# A minibinder at the surface of a phosphoribosyltransferase

The target is a phosphoribosyltransferase from Geminocystaceae.

Target sequence: MEKNQEKQLVCGWEEFWGCCETVAQAMINNHQSYTQAIAIVRGGYYLGDYLSRRFQIPLGVIATKSYSESNHQQEELIIGELSWVQKPYGKILLVDDLVDTGITLKAIKNKLIQEYEVEVDTAVIWQKSHAQFQPDYYHSVTPSDCWIIQPFEI

Starting binder sequence: HARRERLSRRERRQIQREIDALIERIHSLNERLAQTPPGSAEAERIERRLREALKALIARFRVLLDSQ

In silico complex, binder last:
């Protein structure tokens, strides 16, 4: 008598902003400051914008593309040239909405460090329990089989 | 308030399409930049266009966010 049913977490705007503030409080409690927030769009934009306004630091964005997303063949991320509104320097806050495996977040972090000789901390709202790369800041860990529906996706 | 603060569903979808187009343009510009000699005049033009597209993308996202 088994049901094969995926769990869902539906996150509305009120809850979403509350999660963002939890992440911000963790940074305050850790006495960290940053020269710039860089959001991995599309999903990372809203947390990035929140933290940028909360700490009054510039906001940049990075867009990434995966060649392997068609037809479930493979999930390989190809990271092209990074582009910026303000050149990265000092300590950067790299932001995404969620870490699944963490491959993307880790790869972009390493590329920033290598190309610009910056320090990079990472922040997300949700981390999947199977993630191989752990962000420096997060709101919560979710089960691997949990599907998160965010307010900007509705 | 006397003015509408929320976007219609059609207006939100239009802004989302503009965001999609900007993201695709950023990908295309980055691919071109990767194939362009560093420091060349063409590389500088691409970098300026990238900065413009990134600023426009942030502006489009902010319209969407501020209308929530």
């Amino acid at each position: 008598m088994e049901k094969n049913q995926e769990k869902q977490l539906v996150c509305g705007w009120e809850e979403f902003w509350g999660c963002c503030e939890t992440v911000a409080q963790a940074m305050i409690n850790n006495h960290q400051s940053y020269t710039q927030a860089i959001a991995i769009v599309r999903g990372g934009y809203y947390l990035g914008d929140y933290l940028s306004r909360r700490f009054q630091i510039p906001l940049g964005v990075i867009a990434t593309k995966s060649y392997s997303e068609s037809n479930h063949q493979q999930e390989e991320l190809i990271i092209g040239e990074l582009s910026w509104v303000q050149k990265p320097y000092g300590k950067i806050l790299l932001v995404d909405d969620l870490v699944d495996t963490g491959i993307t977040l880790k790869a972009i972090k390493n590329k920033l460090i290598q190309e610009y000789e910056v320090e990079v901390d990472t922040a997300v709202i949700w981390q999947k329990s199977h993630a191989q790369f752990q962000p420096d800041y997060y709101h919560s860990v979710t089960p691997s089989d949990c599907w998160i529906i965010q307010p900007f996706e509705i | 308030h006397a003015r509408r603060e929320r976007l219609s569903r059609r207006e939100r979808r239009q802004i989302q399409r503009e965001i999609d187009a900007l993201i695709e343009r950023i990908h295309s510009l980055n691919e071109r930049l990767a194939q362009t000699p560093p420091g060349s005049a063409e590389a500088e033009r691409i970098e300026r266009r990238l900065r413009e597209a990134l600023k426009a993308l942030i502006a489009r996202f902010r319209v969407l966010l501020d209308s929530q």

Every structure and outcome here reflects how a predictive model sees the interface, and none comes from a laboratory measurement.

## The surface from target Val61 to Ser83

The first mutant puts methionine in place of the binder's Ile58 and asparagine in place of Gln68. Ile58, on helix 2, rests against target Val61, while the terminal Gln68 touches and hydrogen-bonds to target Trp13. Predicted binding is much weaker than for the starting design, which remains the current lead. No reliable complex emerges, and the effects of the two edits cannot be separated.

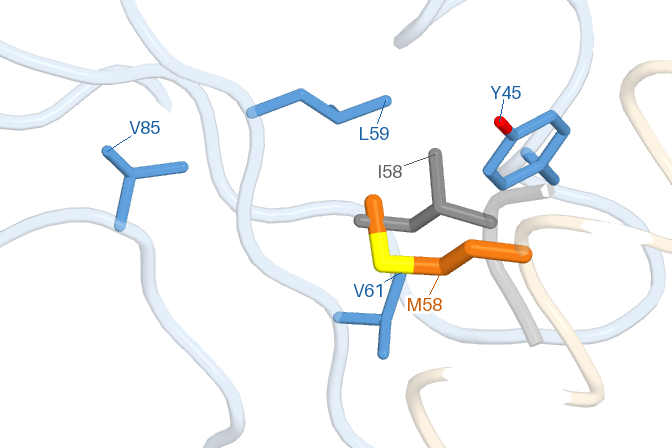
Methionine (orange) in place of binder Ile58 (gray), with target Tyr45, Leu59, Val61 and Val85 in blue. These views use one predicted model apiece and draw its polar contacts as dashes; the text follows the consensus of the predictions, so the two can differ.

On helix 1, the next mutant has aspartate in place of Glu24, which has no lasting target contact, and glutamine in place of Asn30, which lies against target Glu81 and hydrogen-bonds to its backbone. The calculation favors this mutant, and it becomes the current lead. Gln30 keeps those contacts and adds hydrogen bonds to target Ser83 and the Ala63 backbone, while binder Leu57 meets target Val41. The longer amide's reach is a plausible cause, though neither edit is tested alone.

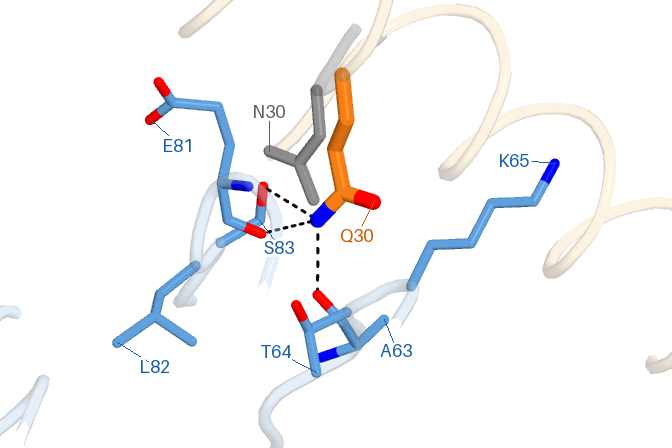
Glutamine in place of Asn30, near target Ala63, Glu81 and Ser83.

Glutamate in place of Gln30 then alters the side chain linking target Ala63, Glu81 and Ser83. Predicted binding is sharply reduced, and the binder's position becomes uncertain. Glutamate has nearly the same shape, so the likely faults are the lost hydrogen-bond donor and a negative charge beside target Glu81.

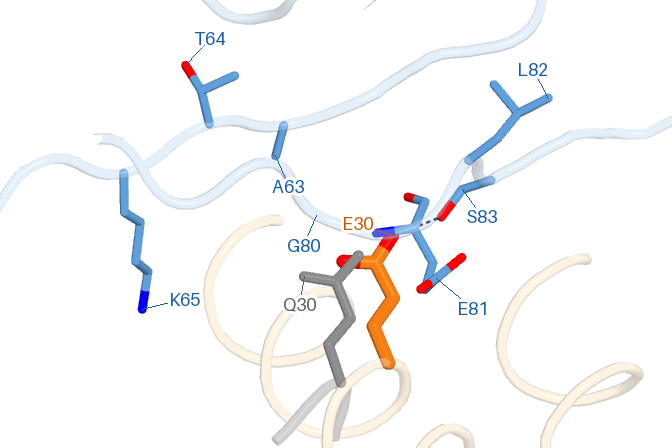
Glutamate in place of Gln30, with target Ala63, Lys65, Glu81 and Ser83.

Another mutant carries histidine in place of that same bridging Gln30, with leucine in place of Val63, a binder residue without a steady partner. It is far inferior by the score and yields no trustworthy complex. A rigid ring may be unable to reproduce glutamine's hydrogen bonds, although the leucine could also contribute.

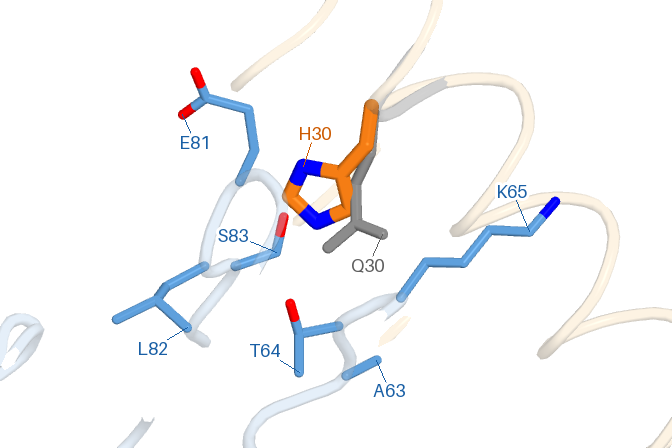
Histidine in place of Gln30, overlaid on the earlier pose beside target Ala63, Glu81 and Ser83.

Phenylalanine in place of Leu54 enlarges a helix 2 side chain nestled among target Val61, Ser83, Trp84 and Val85. The calculation strongly disfavors it. No dependable placement is found, perhaps because a space that accommodates leucine is too tight for an aromatic ring.

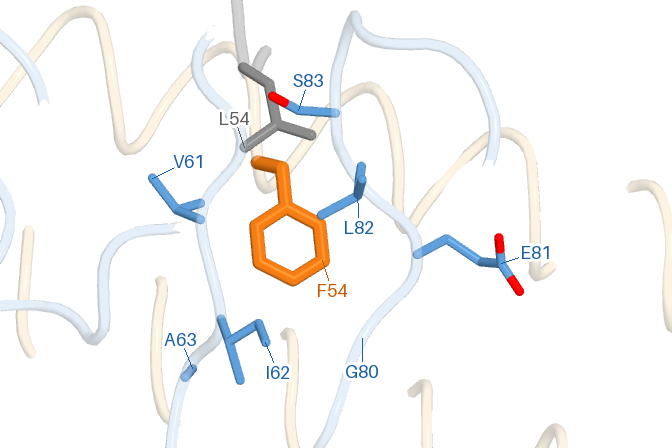
Phenylalanine in place of Leu54, among target Val61, Ala63 and Ser83.

## Target Arg42, Val61 and the Glu81–Val85 loop

Proline in place of Glu5 comes together with methionine in place of Gln16. Glu5, in a binder loop, makes no regular target contact, and Gln16 on helix 1 only grazes target Arg42 and Phe152. Predicted binding is improved, and both edits pass into the current lead.

Met16 lies against target Arg42, as binder Ile19 now does. Binder Ile26 meets target Ala63, whose backbone now hydrogen-bonds to binder His27 instead of Gln30. Binder Leu54 and Leu57 lose touch with target Val61 and Val41, respectively. Methionine may suit the hydrocarbon stem of the arginine, but the proline's share is unknown.

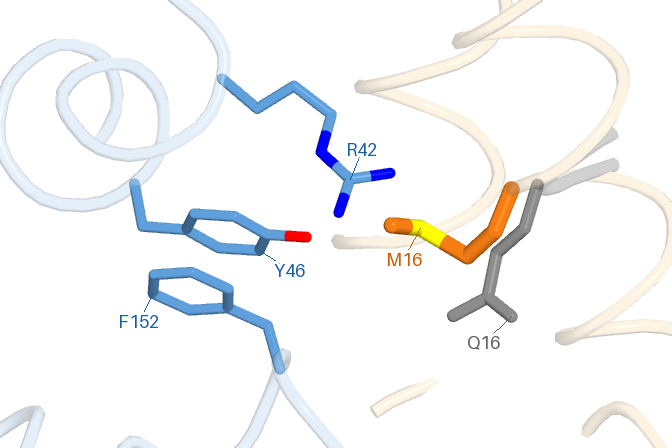
Methionine in place of Gln16, with target Arg42, Tyr46 and Phe152.

Farther along helix 1, leucine in place of Ala34 adds bulk where the binder just brushes target Glu81. Predicted binding is far weaker. The model settles on no clear arrangement, which suggests that there is little spare room beside this target loop.

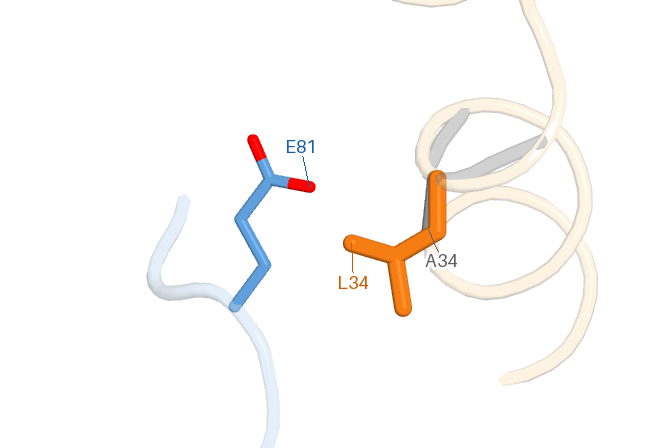
Leucine in place of Ala34, superimposed on the earlier pose next to target Glu81.

Methionine in place of Ile58, the neighbor of target Val61, now appears alone. Predicted binding is essentially unchanged, and the current lead keeps isoleucine. Methionine reaches target Leu59 as well as Val61, without evident benefit. This tolerance casts suspicion on Asn68 in the first mutant, although the surrounding sequence has since changed.

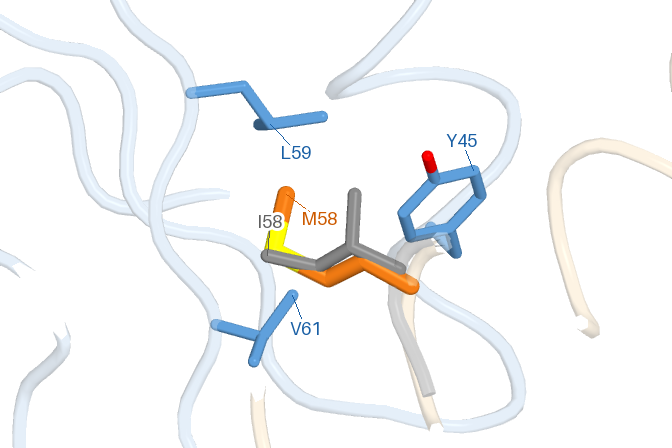
Methionine in place of Ile58, beside target Tyr45, Leu59 and Val61.

Arginine in place of Lys55 changes a helix 2 residue that leans on target Val85. The calculation has no real preference, so lysine stays. Arginine makes the same contact, probably because either long, positively charged side chain can offer its nonpolar stem to the valine.

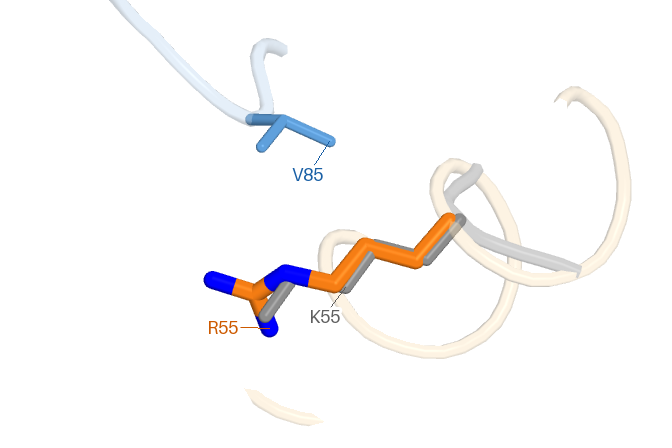
Arginine in place of Lys55, next to target Val85.

The next mutant has methionine in place of Gln30, which hydrogen-bonds to target Ser83 and the Glu81 backbone, and lysine in place of Leu64, which skims target Tyr46. By the score it is greatly inferior, and no convincing complex forms. Methionine cannot donate the amide's hydrogen bonds, a likely cost, though the added charge at position 64 may matter too.

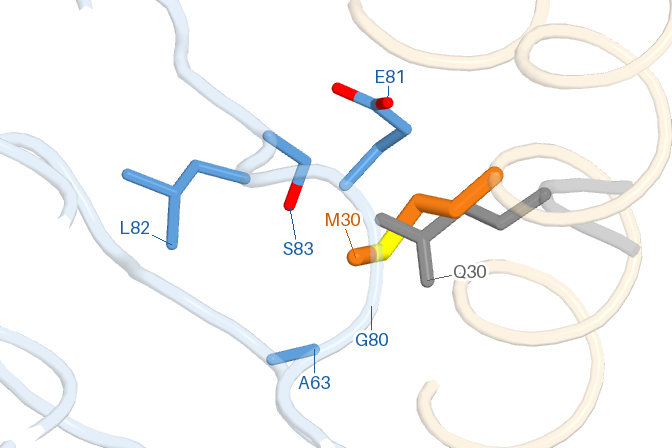
Methionine in place of Gln30, near target Ala63, Glu81 and Ser83.

## The target's aromatic patch and the central contacts

Near the end of helix 2, tyrosine in place of Leu65 changes a residue touching target Trp17, Tyr45, Tyr46 and Asp49. Predicted binding is stronger, making this mutant the current lead. Tyrosine retains those neighbors and extends to target Tyr50 and Arg53, while binder Arg62 recovers a salt bridge to target Asp49 seen in the starting design. The broad ring probably covers this aromatic patch more fully.

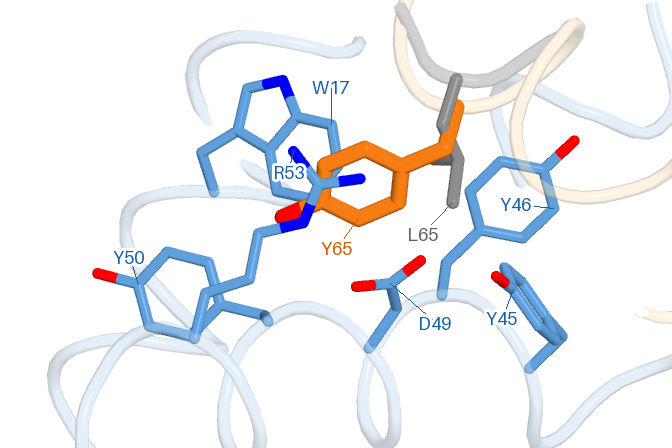
Tyrosine in place of Leu65, among target Trp17, Tyr45, Tyr46, Asp49, Tyr50 and Arg53.

Alanine in place of Ile23 is paired with asparagine in place of Arg51. Ile23 on helix 1 presses against target Arg42, and Arg51 on helix 2 lightly contacts target Trp84 and Val85. The pair is heavily disfavored by the calculation, leaving the binding mode unresolved. Lost nonpolar packing at position 23 could be responsible, as could asparagine's poor fit to a helix.

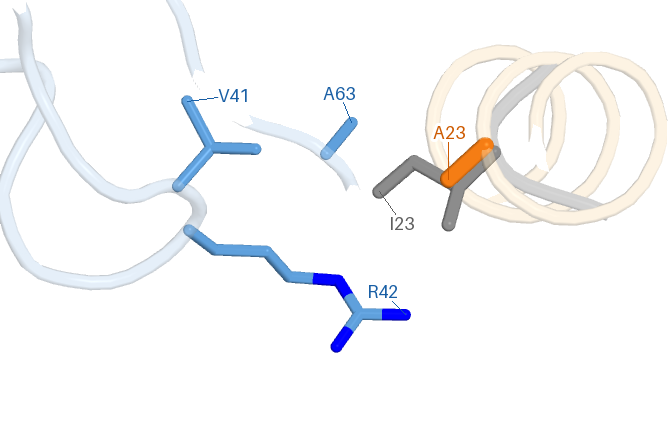
Alanine in place of Ile23, laid over the earlier pose with target Val41, Arg42 and Ala63.

On helix 2, phenylalanine in place of Leu50 and valine in place of Ile58 alter contacts with target Ser83 and Val61, respectively. Predicted binding is greatly reduced, with no well-defined placement. The ring may crowd the target loop, or the shorter valine may leave a gap.

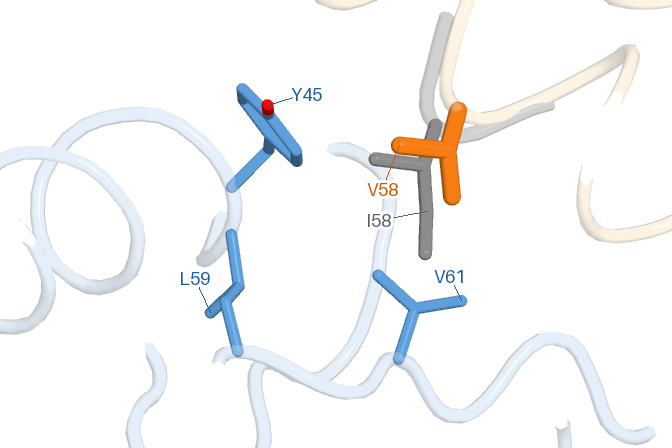
Valine in place of Ile58, overlaid on the earlier pose near target Tyr45, Leu59 and Val61.

A helix 1 mutant combines aspartate in place of His27 with isoleucine in place of Gln30. His27 lies along target Thr64 and Lys65 and hydrogen-bonds to the Ala63 backbone, while Gln30 now bonds to target Thr64, Ser83 and the Glu81 backbone. Predicted binding is much weaker, and the complex is poorly determined. Either edit could plausibly dismantle this polar network.

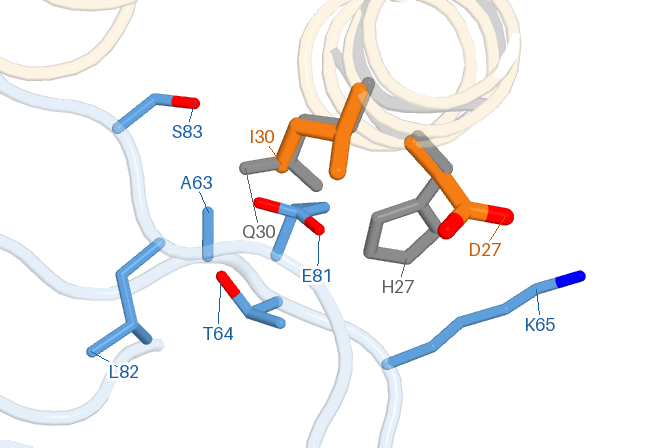
Isoleucine in place of Gln30 and aspartate in place of His27, set on the earlier pose by target Ala63, Thr64, Lys65, Glu81 and Ser83.

Glutamine in place of Ile58 brings an amide to the contact with target Val61. This mutant is far inferior by the score and cannot be placed with confidence. Since the similarly sized methionine is tolerated in an earlier design, burying a polar group is a likelier problem than length.

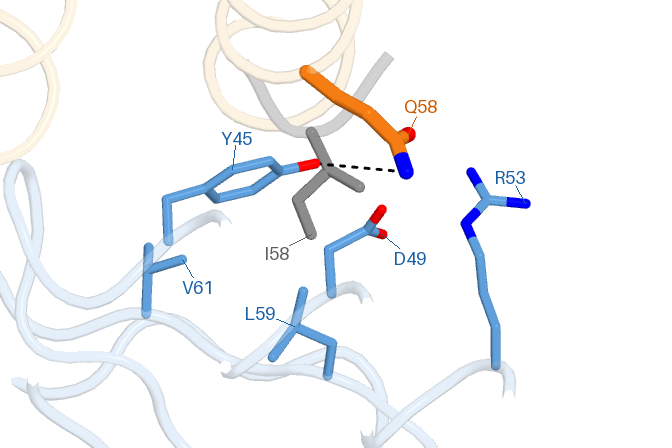
Glutamine in place of Ile58, with target Tyr45, Leu59 and Val61.

## Around target Arg42, Asp49 and Ser83

Next come phenylalanine in place of Met16, which rests on target Arg42, and valine in place of Arg62, which pairs with target Asp49 while sitting near the like charge of target Arg53. The calculation disfavors the mutant by a wide margin and offers no secure arrangement. Losing the salt bridge may outweigh any relief from repulsion, but the new ring could also fit badly.

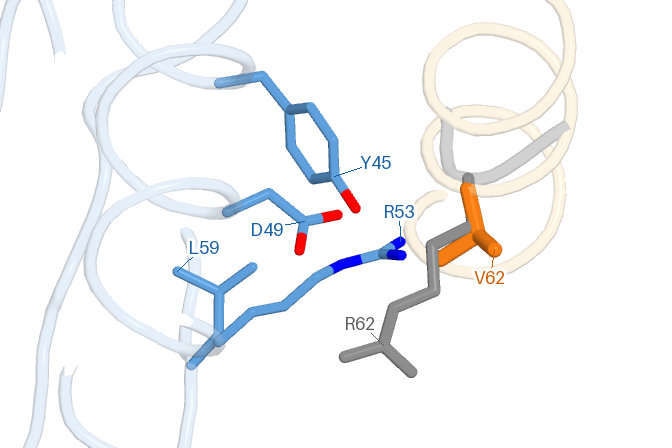
Valine in place of Arg62, superimposed on the earlier pose with target Tyr45, Asp49 and Arg53.

Arginine in place of Phe61 accompanies leucine in place of Arg62. Phe61 sits against target Val41, Arg42 and Tyr45, and Arg62 supplies the salt bridge to target Asp49. Predicted binding is severely reduced, and no reliable contacts can be assigned. Trading a ring for a positive charge beside target Arg42 and removing the ion pair are both credible causes.

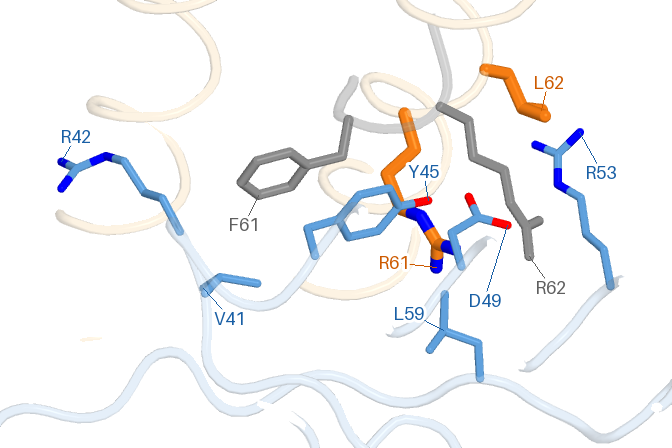
Arginine in place of Phe61 and leucine in place of Arg62, laid over the earlier pose with target Val41, Arg42, Tyr45 and Asp49.

Another mutant has threonine in place of Leu64, at the fringe of target Tyr46, and valine in place of Tyr65, which spans the aromatic patch. Predicted binding is about the same, and neither edit is kept. Val65 gives up target Tyr50 and Arg53, but Thr64 hydrogen-bonds to target Tyr46, which binder Phe61 now also contacts. These gains may offset the loss of the ring.

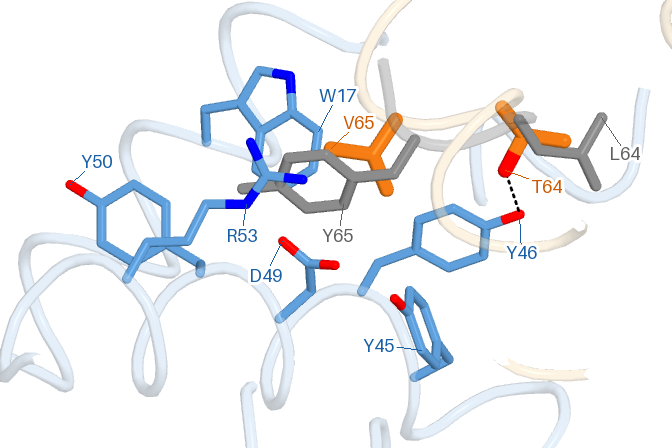
Valine in place of Tyr65 and threonine in place of Leu64, facing target Trp17, Tyr46, Tyr50 and Arg53.

Leucine in place of Ile19, now only marginally in contact with target Arg42, is combined with valine in place of Leu50, which rests on target Ser83. Predicted binding is far weaker. Leu19 has no steady partner, and Val50 scarcely reaches Ser83. Binder His27 and Gln30 lose their hold on target Thr64, and His27 its bond to the target Ala63 backbone, although binder Leu54 and Phe61 gain contacts with target Val61 and Tyr46. One or both edits may shift the helices enough to loosen the polar network.

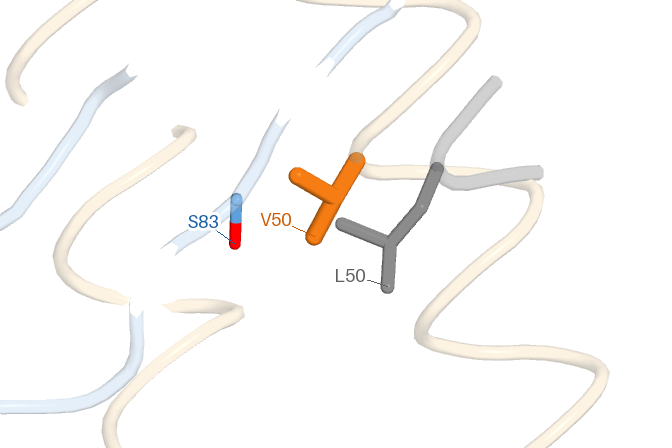
Valine in place of Leu50, beside target Ser83.

## The interface as a whole

The best design overall carries Pro5, Met16, Asp24, Gln30 and Tyr65, and its predicted binding is much stronger than that of the starting design.

Final binder sequence: HARRPRLSRRERRQIMREIDALIDRIHSLQERLAQTPPGSAEAERIERRLREALKALIARFRVLYDSQ

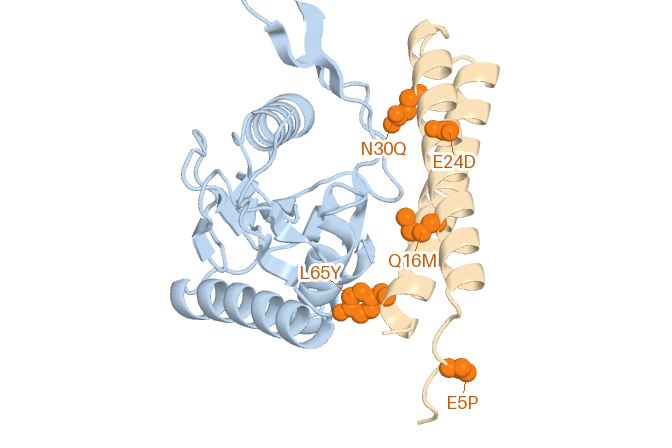
The final complex, with the target pale blue, the binder pale orange and side chains that differ from the start as orange spheres.

On helix 1, the predictions favor glutamine at position 30, where a neutral amide bonds to target Thr64, Ser83 and the Glu81 backbone, supported by binder His27. Every mutant replacing this glutamine fares far worse, although only glutamate is tested alone. Binder Met16 and Ile23 offer nonpolar surfaces to target Arg42, while binder Asp20 and Glu31 form salt bridges with target Arg42 and Lys65, respectively.

On helix 2, the predictions favor leucine at 54, isoleucine or methionine at 58, and tyrosine over leucine at 65, with Thr64 and Val65 together doing about as well. Position 55 accepts lysine or arginine. The best design also retains Leu50 against target Ser83, Phe61 against target Val41, Arg42 and Tyr45, and Gln68 at target Trp13. Its Arg62 and Asp66 pair with target Asp49 and Arg53. None of these retained residues is tested singly.

The calculation most clearly disfavors a negative charge at 30, a polar amide at 58 and extra bulk at 34 or 54. Even conservative swaps call for care when they can displace the hydrogen bonds of binder His27 and Gln30.